# Fitting a minibinder to a charged, partly aromatic sheet

A sheet that mixes aromatic rings with acidic and basic side chains poses a chemical problem: a binder has to cover the nonpolar surface without leaving buried charges unpaired. The target here, a DUF4279 domain-containing protein from Burkholderiaceae, offers such a site, bordered by loops.

Target sequence: MATHDEQLAYASFTISGDGVDPAFWTKYFQQQPDVARMKGERMRPPAGKLYAERPIGFWGVRTKGRVRSDLLALHLWYLKTSLALPRRDLPELLEQANAKMRFFCYWVNESGNRIPDIPEPIRTMMEGMGGTIEIDEYRW

Starting minibinder, 85 residues: MELTEEEILERIRKAIRELRKKKPNALIKIIVYDKKGKESEYEFSADPDNSDEIIVLLRYYLKDAKKVDISIDEKGNLVVEIYKR

Backbone model:
Amino acid sequence: MATHDEQLAYASFTISGDGVDPAFWTKYFQQQPDVARMKGERMRPPAGKLYAERPIGFWGVRTKGRVRSDLLALHLWYLKTSLALPRRDLPELLEQANAKMRFFCYWVNESGNRIPDIPEPIRTMMEGMGGTIEIDEYRW
Amino acid sequence: MELTEEEILERIRKAIRELRKKKPNALIKIIVYDKKGKESEYEFSADPDNSDEIIVLLRYYLKDAKKVDISIDEKGNLVVEIYKR
Repeated sequence: MATHDEQLAYASFTISGDGVDPAFWTKYFQQQPDVARMKGERMRPPAGKLYAERPIGFWGVRTKGRVRSDLLALHLWYLKTSLALPRRDLPELLEQANAKMRFFCYWVNESGNRIPDIPEPIRTMMEGMGGTIEIDEYRW
Repeated sequence: MELTEEEILERIRKAIRELRKKKPNALIKIIVYDKKGKESEYEFSADPDNSDEIIVLLRYYLKDAKKVDISIDEKGNLVVEIYKR
């Protein structure tokens, strides 16, 4: 239901892997992440309990609050532009970090009849860099 | 249970999607046990923005899982319990 100020589409760009150093990626993209985790990092949990070390590194940026559209394509173009993708050196840097990148897409399809509008140039770009595009589909 | 790693992940993702629909203010708890007991405990809001991090975390732990339990606790939170080999 759209009455709670929720859009039907959001996207994020994420890098995850054993050697992900969030400070490196923040400098590389010249953009603060919305989520950053380093493998081995101990985090203070909300309940004040000490949990185990983070098992995998993570650096991510999100379109929520930045792109007001129900069209997934606009979210993906925004990410491409803001991150200056494609980048020629990115596949090698990811390999050195033992990391993978992806676009992760929140997609609401109440009718079951909507098709995620992923632009072909975006798909070709991500595949060419060795990345993936993942859809998390909801039917409310 | 003879479910594959991907089938287990899809069941968890389905449970998360149902939680977000029915109880958007509930938490998603992931508890990992090793042979010594509780190893790790993670909490996420039901906010869809957390999905990518949750899925990455689940894929990491499901690789070495012998048993996975999915339940709703008395406060209405989704609880995923992963027992490592």

Every structure and every effect on binding described here is predicted by computation, not measured.

At the start, the binder's helix 2 lies across target F58 and F104, while helix 1 meets target D136, Y138 and W140. All substitutions are in the binder, and each mutant is made from and compared with the working design, the best so far.

## K21W and I55L

What follows from tryptophan at 21 and leucine at 55? The pair is predicted to be tolerated, with no clear gain, so the working design stays. In helix 1, K21 rests against target W140, whereas W21 meets target T3 and H4. In helix 2, leucine covers target F104 as isoleucine does, suggesting that either aliphatic shape serves.

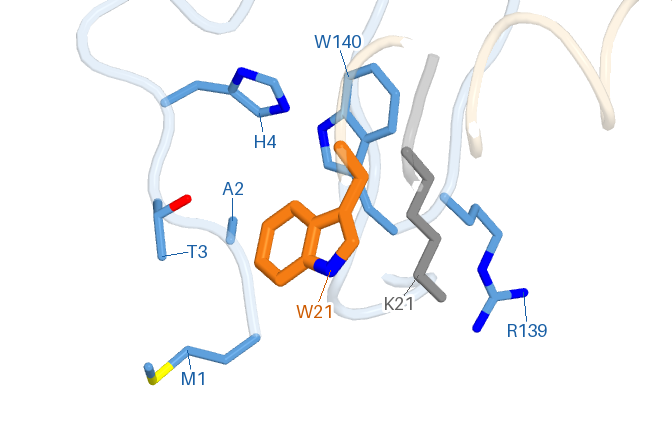
K21W with target T3, H4 and W140, showing the old side chain in gray, the new in orange and target residues in blue. In every panel, a dashed line is a polar contact in that particular model; the discussion ignores those that don't recur across predictions.

## E41V and S51N

How do valine at 41 and asparagine at 51 fare? This mutant outperforms in silico and becomes the working design. On strand 2, V41 settles against target K49, which the glutamate only grazes. In helix 2, N51 keeps serine's contact with target F104 and hydrogen bond to target D136, and also bonds to target Y138. Either substitution could supply the gain.

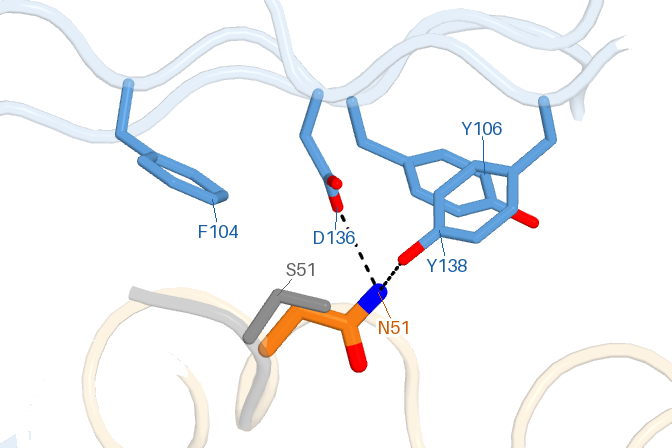
S51N with target F104, Y106, D136 and Y138.

## R13K and D52W

What if 13 becomes lysine and 52 tryptophan? The combination is predicted to be severely damaging and is dropped. In helix 1, K13 keeps arginine's salt bridge to target D136 but loses its contact with target Y138. In helix 2, D52 sits against target T14, F58 and F104, and W52 additionally reaches target S16 and R102. The large ring may fit poorly among these partly polar neighbors despite touching more of them.

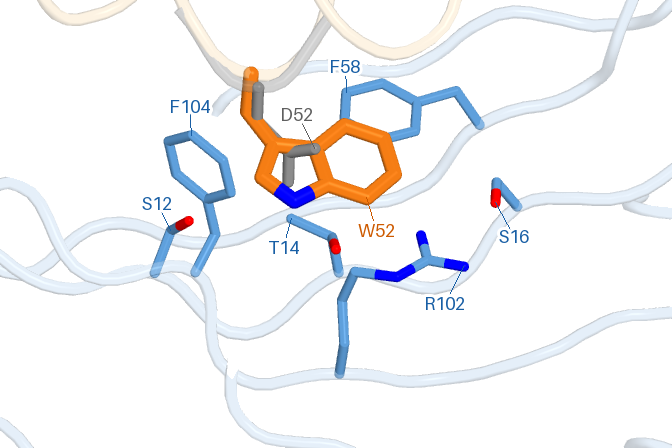
D52W with target T14, S16, F58, R102 and F104.

## Y42L and N50Q

Do leucine at 42 and glutamine at 50 change anything? They are computed to be about neutral and are not kept. On strand 2, Y42 lies against target A52 and P55 and hydrogen-bonds to the backbone of target E53. Leucine trades these for contact with target R54, apparently an acceptable exchange. Either amide at 50 merely brushes target R62.

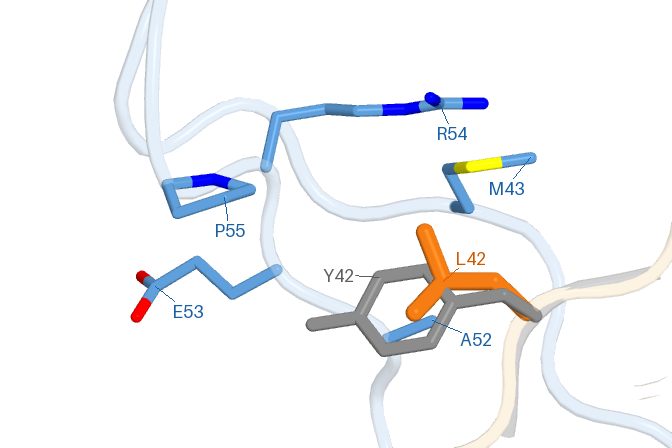
Y42L with target A52, E53, R54 and P55.

## R13Y and E39R

What comes of tyrosine at 13 with arginine at 39? By the model, this mutant is less likely to bind, and it is set aside. Y13 gives up arginine's contacts with target D136 and Y138. On strand 2, E39 forms a salt bridge with target K49, whereas R39 puts a positive charge beside that lysine. Both changes plausibly cost electrostatic attraction.

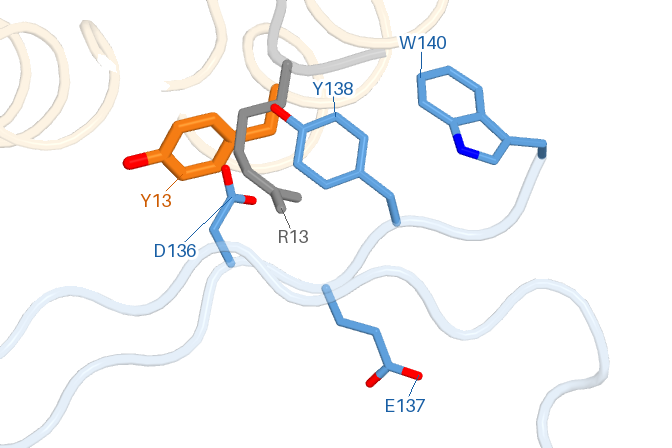
R13Y with target D136, E137, Y138 and W140.

## R13Q and K14M

How does helix 1 take glutamine at 13 and methionine at 14? The pair is predicted to destabilize the complex, so the working design stands. Q13 only skims target D136, without the salt bridge, and M14 loses lysine's contact with target W140. Binder R17 switches from target E110 to D136, which apparently does not make up the loss.

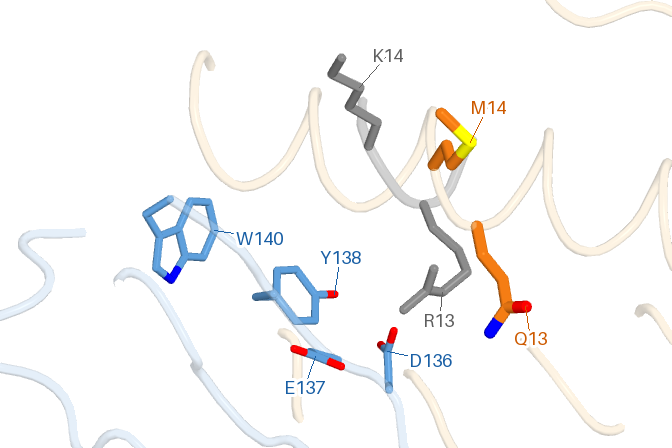
R13Q and K14M with target D136, Y138 and W140.

## K38M and Y42R

What happens with methionine at 38 and arginine at 42, both on strand 2? The mutant underperforms in silico and is discarded. M38 gains a contact with target L50. R42 keeps the hydrogen bond to the backbone of target E53 but leaves target A52 and P55 for M43. Since leucine is tolerated at 42, the added charge is a likelier problem than the missing ring, though K38M may contribute.

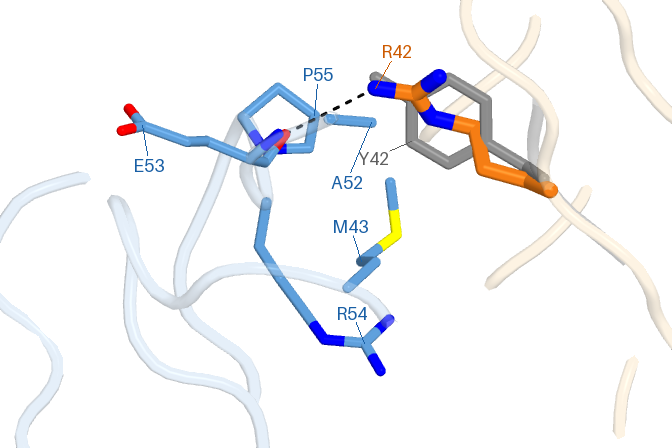
Y42R with target M43, A52, E53 and P55.

## E10N and D52A

What do asparagine at 10 and alanine at 52 do? They are computed to be strongly unfavorable, and neither is kept. N10, in helix 1, loses glutamate's contact with target W140. A52 still touches target F104 but no longer reaches target T14 or F58. Taken with D52W, this suggests that aspartate's size and polarity suit the spot, although neither mutant isolates it.

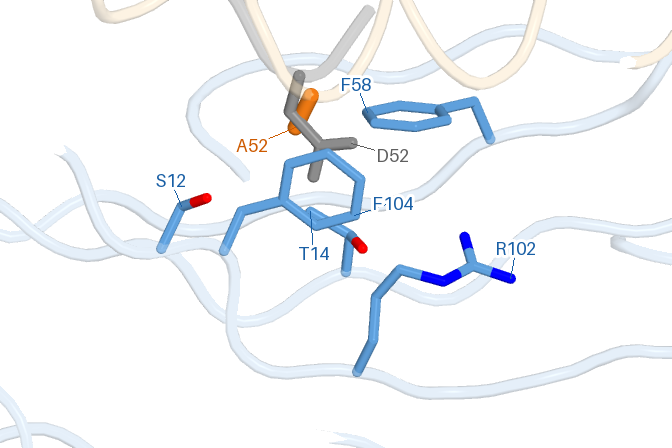
D52A with target T14, F58 and F104.

## T4S and N51S

What results from serine at 4 and a return to serine at 51? The mutant performs about equally in silico, and the working design keeps T4 and N51. Loop position 4 has no lasting target contact either way. S51 now hydrogen-bonds to both target D136 and Y138, as asparagine does, hinting that the earlier gain owes more to E41V.

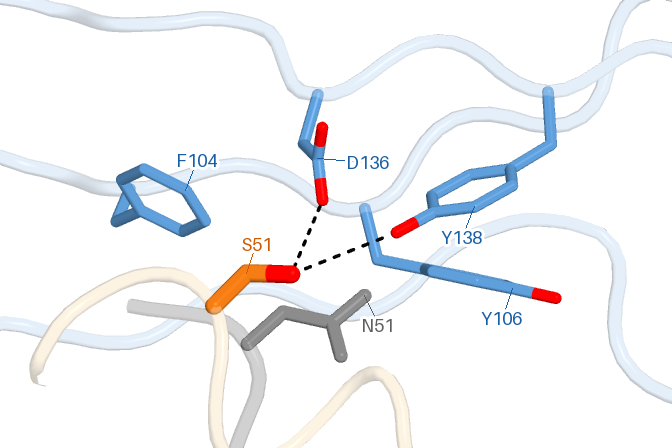
N51S with target F104, D136 and Y138.

## E10R and N51R

How do arginines at 10 and 51 compare? Together they are predicted to be tolerated, but they do not displace the working design. R10 loses contact with target W140. R51 gives up the hydrogen bond to target D136, keeps target F104 and Y138, and adds target Y106. Its long side chain lying against aromatic rings may offset the lost bond.

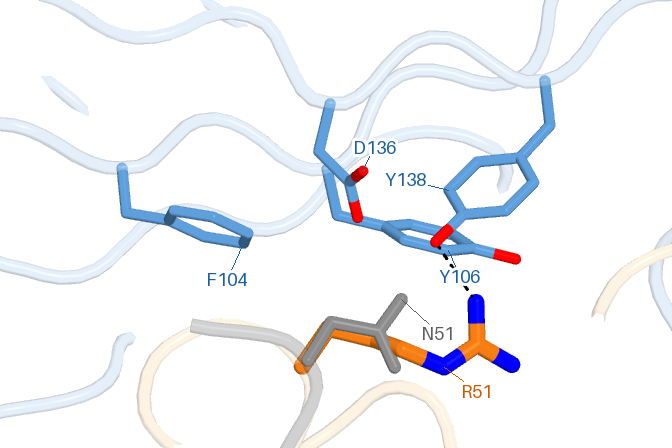
N51R with target F104, Y106, D136 and Y138.

## R13L and Y42M

What is the effect of leucine at 13 and methionine at 42? It is predicted to be damaging, and the mutant is dropped. L13 cannot form a salt bridge with target D136 and also loses target Y138. M42 exchanges tyrosine's contacts for one with target M43. Because Y42L sheds the same contacts without evident cost, suspicion falls more on R13L.

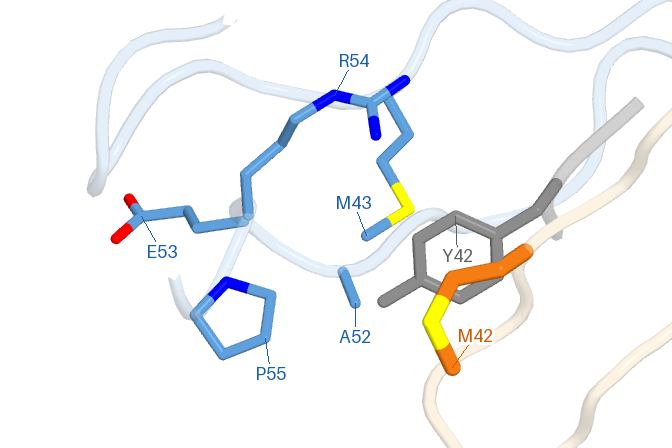
Y42M with target M43, A52, E53 and P55.

## K23N and N25D

Where do asparagine at 23 and aspartate at 25 lead? The pair is predicted to be advantageous and enters the working design. Neither loop position holds a steady contact with the target before or after, though binder Y42 gains one with target M43. The contacts do not really explain the result; altered loop shape or charge is a possibility.

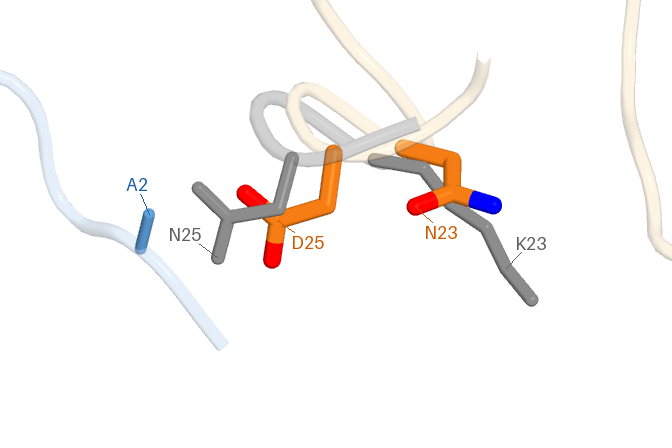
K23N and N25D with target A2.

## I55T and K75D

What about threonine at 55 and aspartate at 75? This mutant is computed to be unfavorable and is not carried forward. I55 covers target F104, whereas the smaller, polar threonine only grazes target F104 and E134. Loop position 75 stays off the interface. With leucine tolerated at 55, lost nonpolar cover is a reasonable explanation, though the charge reversal at 75 could matter.

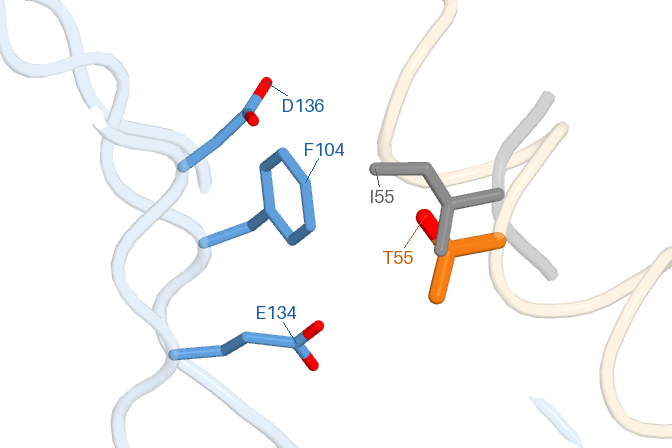
I55T with target F104, E134 and D136.

## E10V and R13H

How does the design respond to valine at 10 and histidine at 13? It is far less likely to bind, by the model, so both are rejected. V10 loses only a faint contact with target W140. H13 hydrogen-bonds to target D136, replacing arginine's salt bridge there, its bond to the backbone of target E137 and its contact with target Y138. Histidine is probably too short and too weakly basic to stand in.

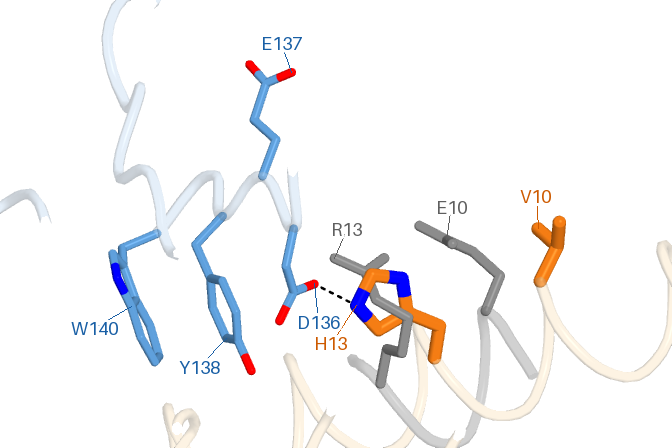
R13H and E10V with target D136, E137, Y138 and W140.

## E10A and S40F

What follows from alanine at 10 and phenylalanine at 40? The mutant underperforms in silico, leaving the working design unchanged. A10 drops the glancing contact with target W140. On strand 2, F40 meets target A52 just as serine does, so its bulk finds no new partner. Elsewhere, binder R13 loses target Y138 and binder R17 its hydrogen bond to target Y106, perhaps reflecting a shift of helix 1.

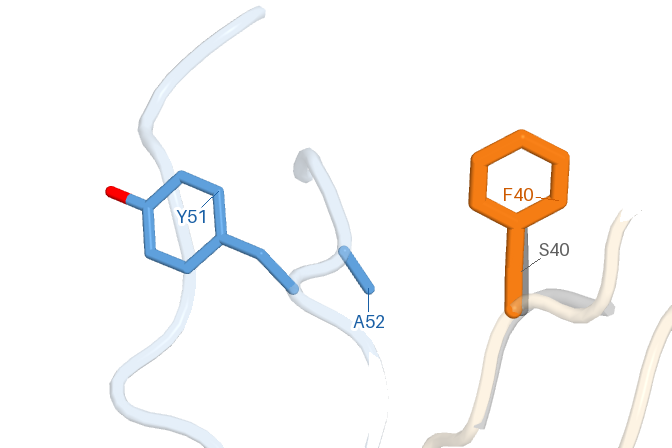
S40F with target Y51 and A52.

## K14W and D47W

What do tryptophans at 14 and 47 bring? They are predicted to destabilize the complex and are left behind. W14 loses lysine's contact with target W140. In the loop before helix 2, D47 forms a salt bridge with target K64, while W47 rests against target D5 instead. The lost charge pair is a plausible cause.

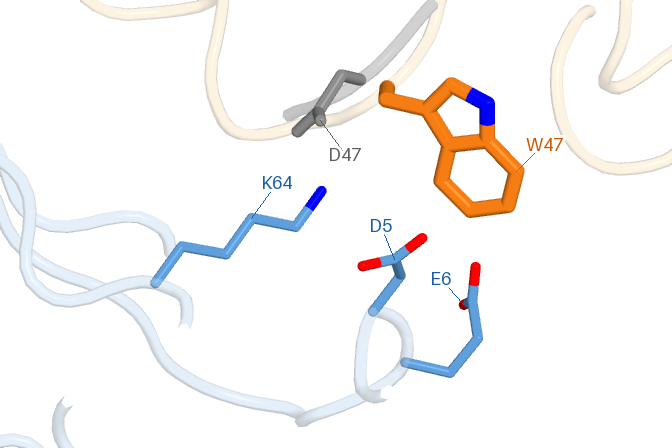
D47W with target D5, E6 and K64.

## K14E and D49E

How do glutamates at 14 and 49 fare? The pair is computed to be highly unfavorable and is discarded. E49, early in helix 2, keeps aspartate's contacts with target R62 and K64. E14 loses target W140, but tolerated mutants lose that contact too. Binder R13 and R17 also shed some interactions, yet the contacts do not explain so large an effect.

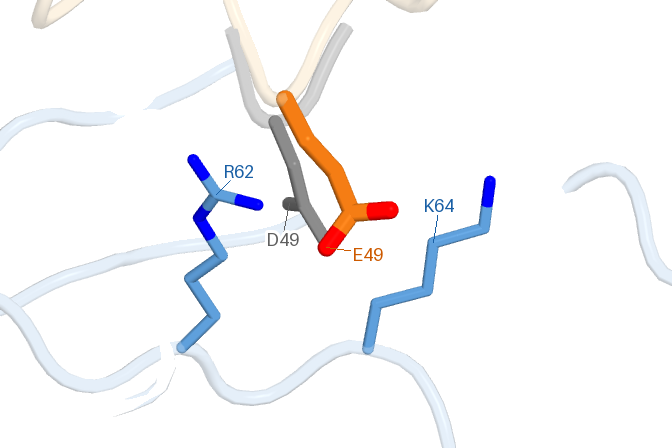
D49E with target R62 and K64.

## R20S and F44Y

What comes of serine at 20 and tyrosine at 44? This mutant is predicted to stabilize the complex and becomes the working design. In helix 1, R20 pairs with target E6 but sits near the positive target K64; serine removes both attraction and repulsion. On strand 2, F44 only brushes target R54, whereas Y44, with its added hydroxyl, hydrogen-bonds to it. Either change may help.

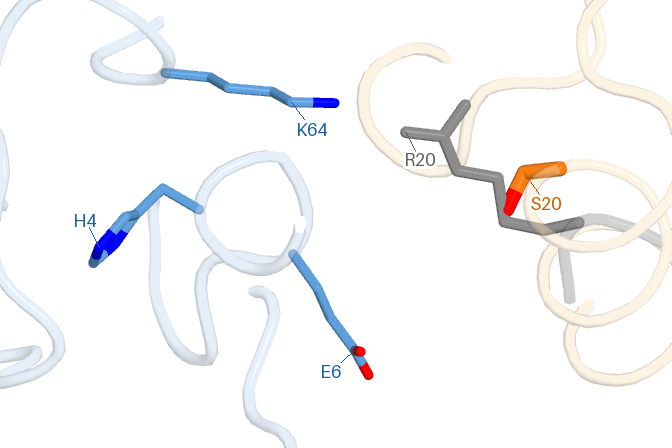
R20S with target H4, E6 and K64.

## What this target wants from a binder

The best design overall carries K23N, N25D, E41V, S51N, R20S and F44Y, and it outperforms the start in silico by a wide margin, with a confidently predicted interface.

Final sequence: MELTEEEILERIRKAIRELSKKNPDALIKIIVYDKKGKESVYEYSADPDNNDEIIVLLRYYLKDAKKVDISIDEKGNLVVEIYKR

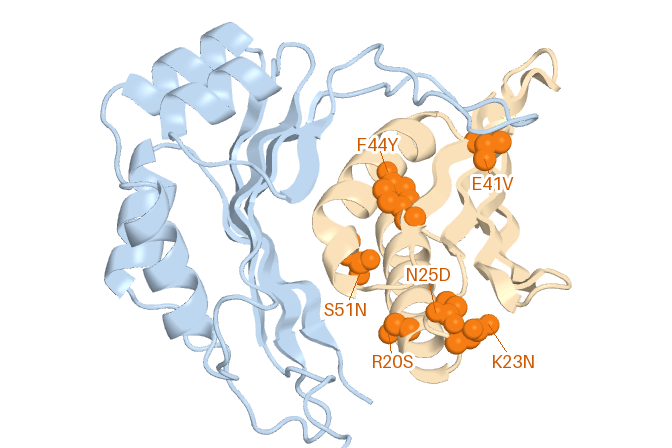
The final complex, with the target in pale blue, the binder in pale orange and side chains that differ from the start as orange spheres.

Because substitutions come in pairs, preferences at single positions are inferences. The predictions most consistently favor arginine at binder position 13, where it pairs with target D136, bonds to the backbone of target E137 and lies against target Y138. Every mutant replacing it fares worse. Nearby, binder R17 engages target Y106 and E110.

Along helix 2, they favor aspartate at 52, which in the final design bonds to target S12 and R62, and isoleucine or leucine at 55 over target F104. Position 51 accepts serine, asparagine or arginine, all hydrogen-bond donors. Binder V56, L57, Y60 and Y61 cover the target's P55 and I56 loop, while binder E53 pairs with target R37 and R54, and binder R59 with target E134; these positions are untested.

At the edges, the predictions favor keeping binder D47 and D49 near target K64, with valine at 41, tyrosine or leucine at 42, and tyrosine at 44 together with serine at 20. They disfavor a very large or very small nonpolar residue at 52, a small polar one at 55, bulky rings at 40 or 47, and a positive charge facing target K49.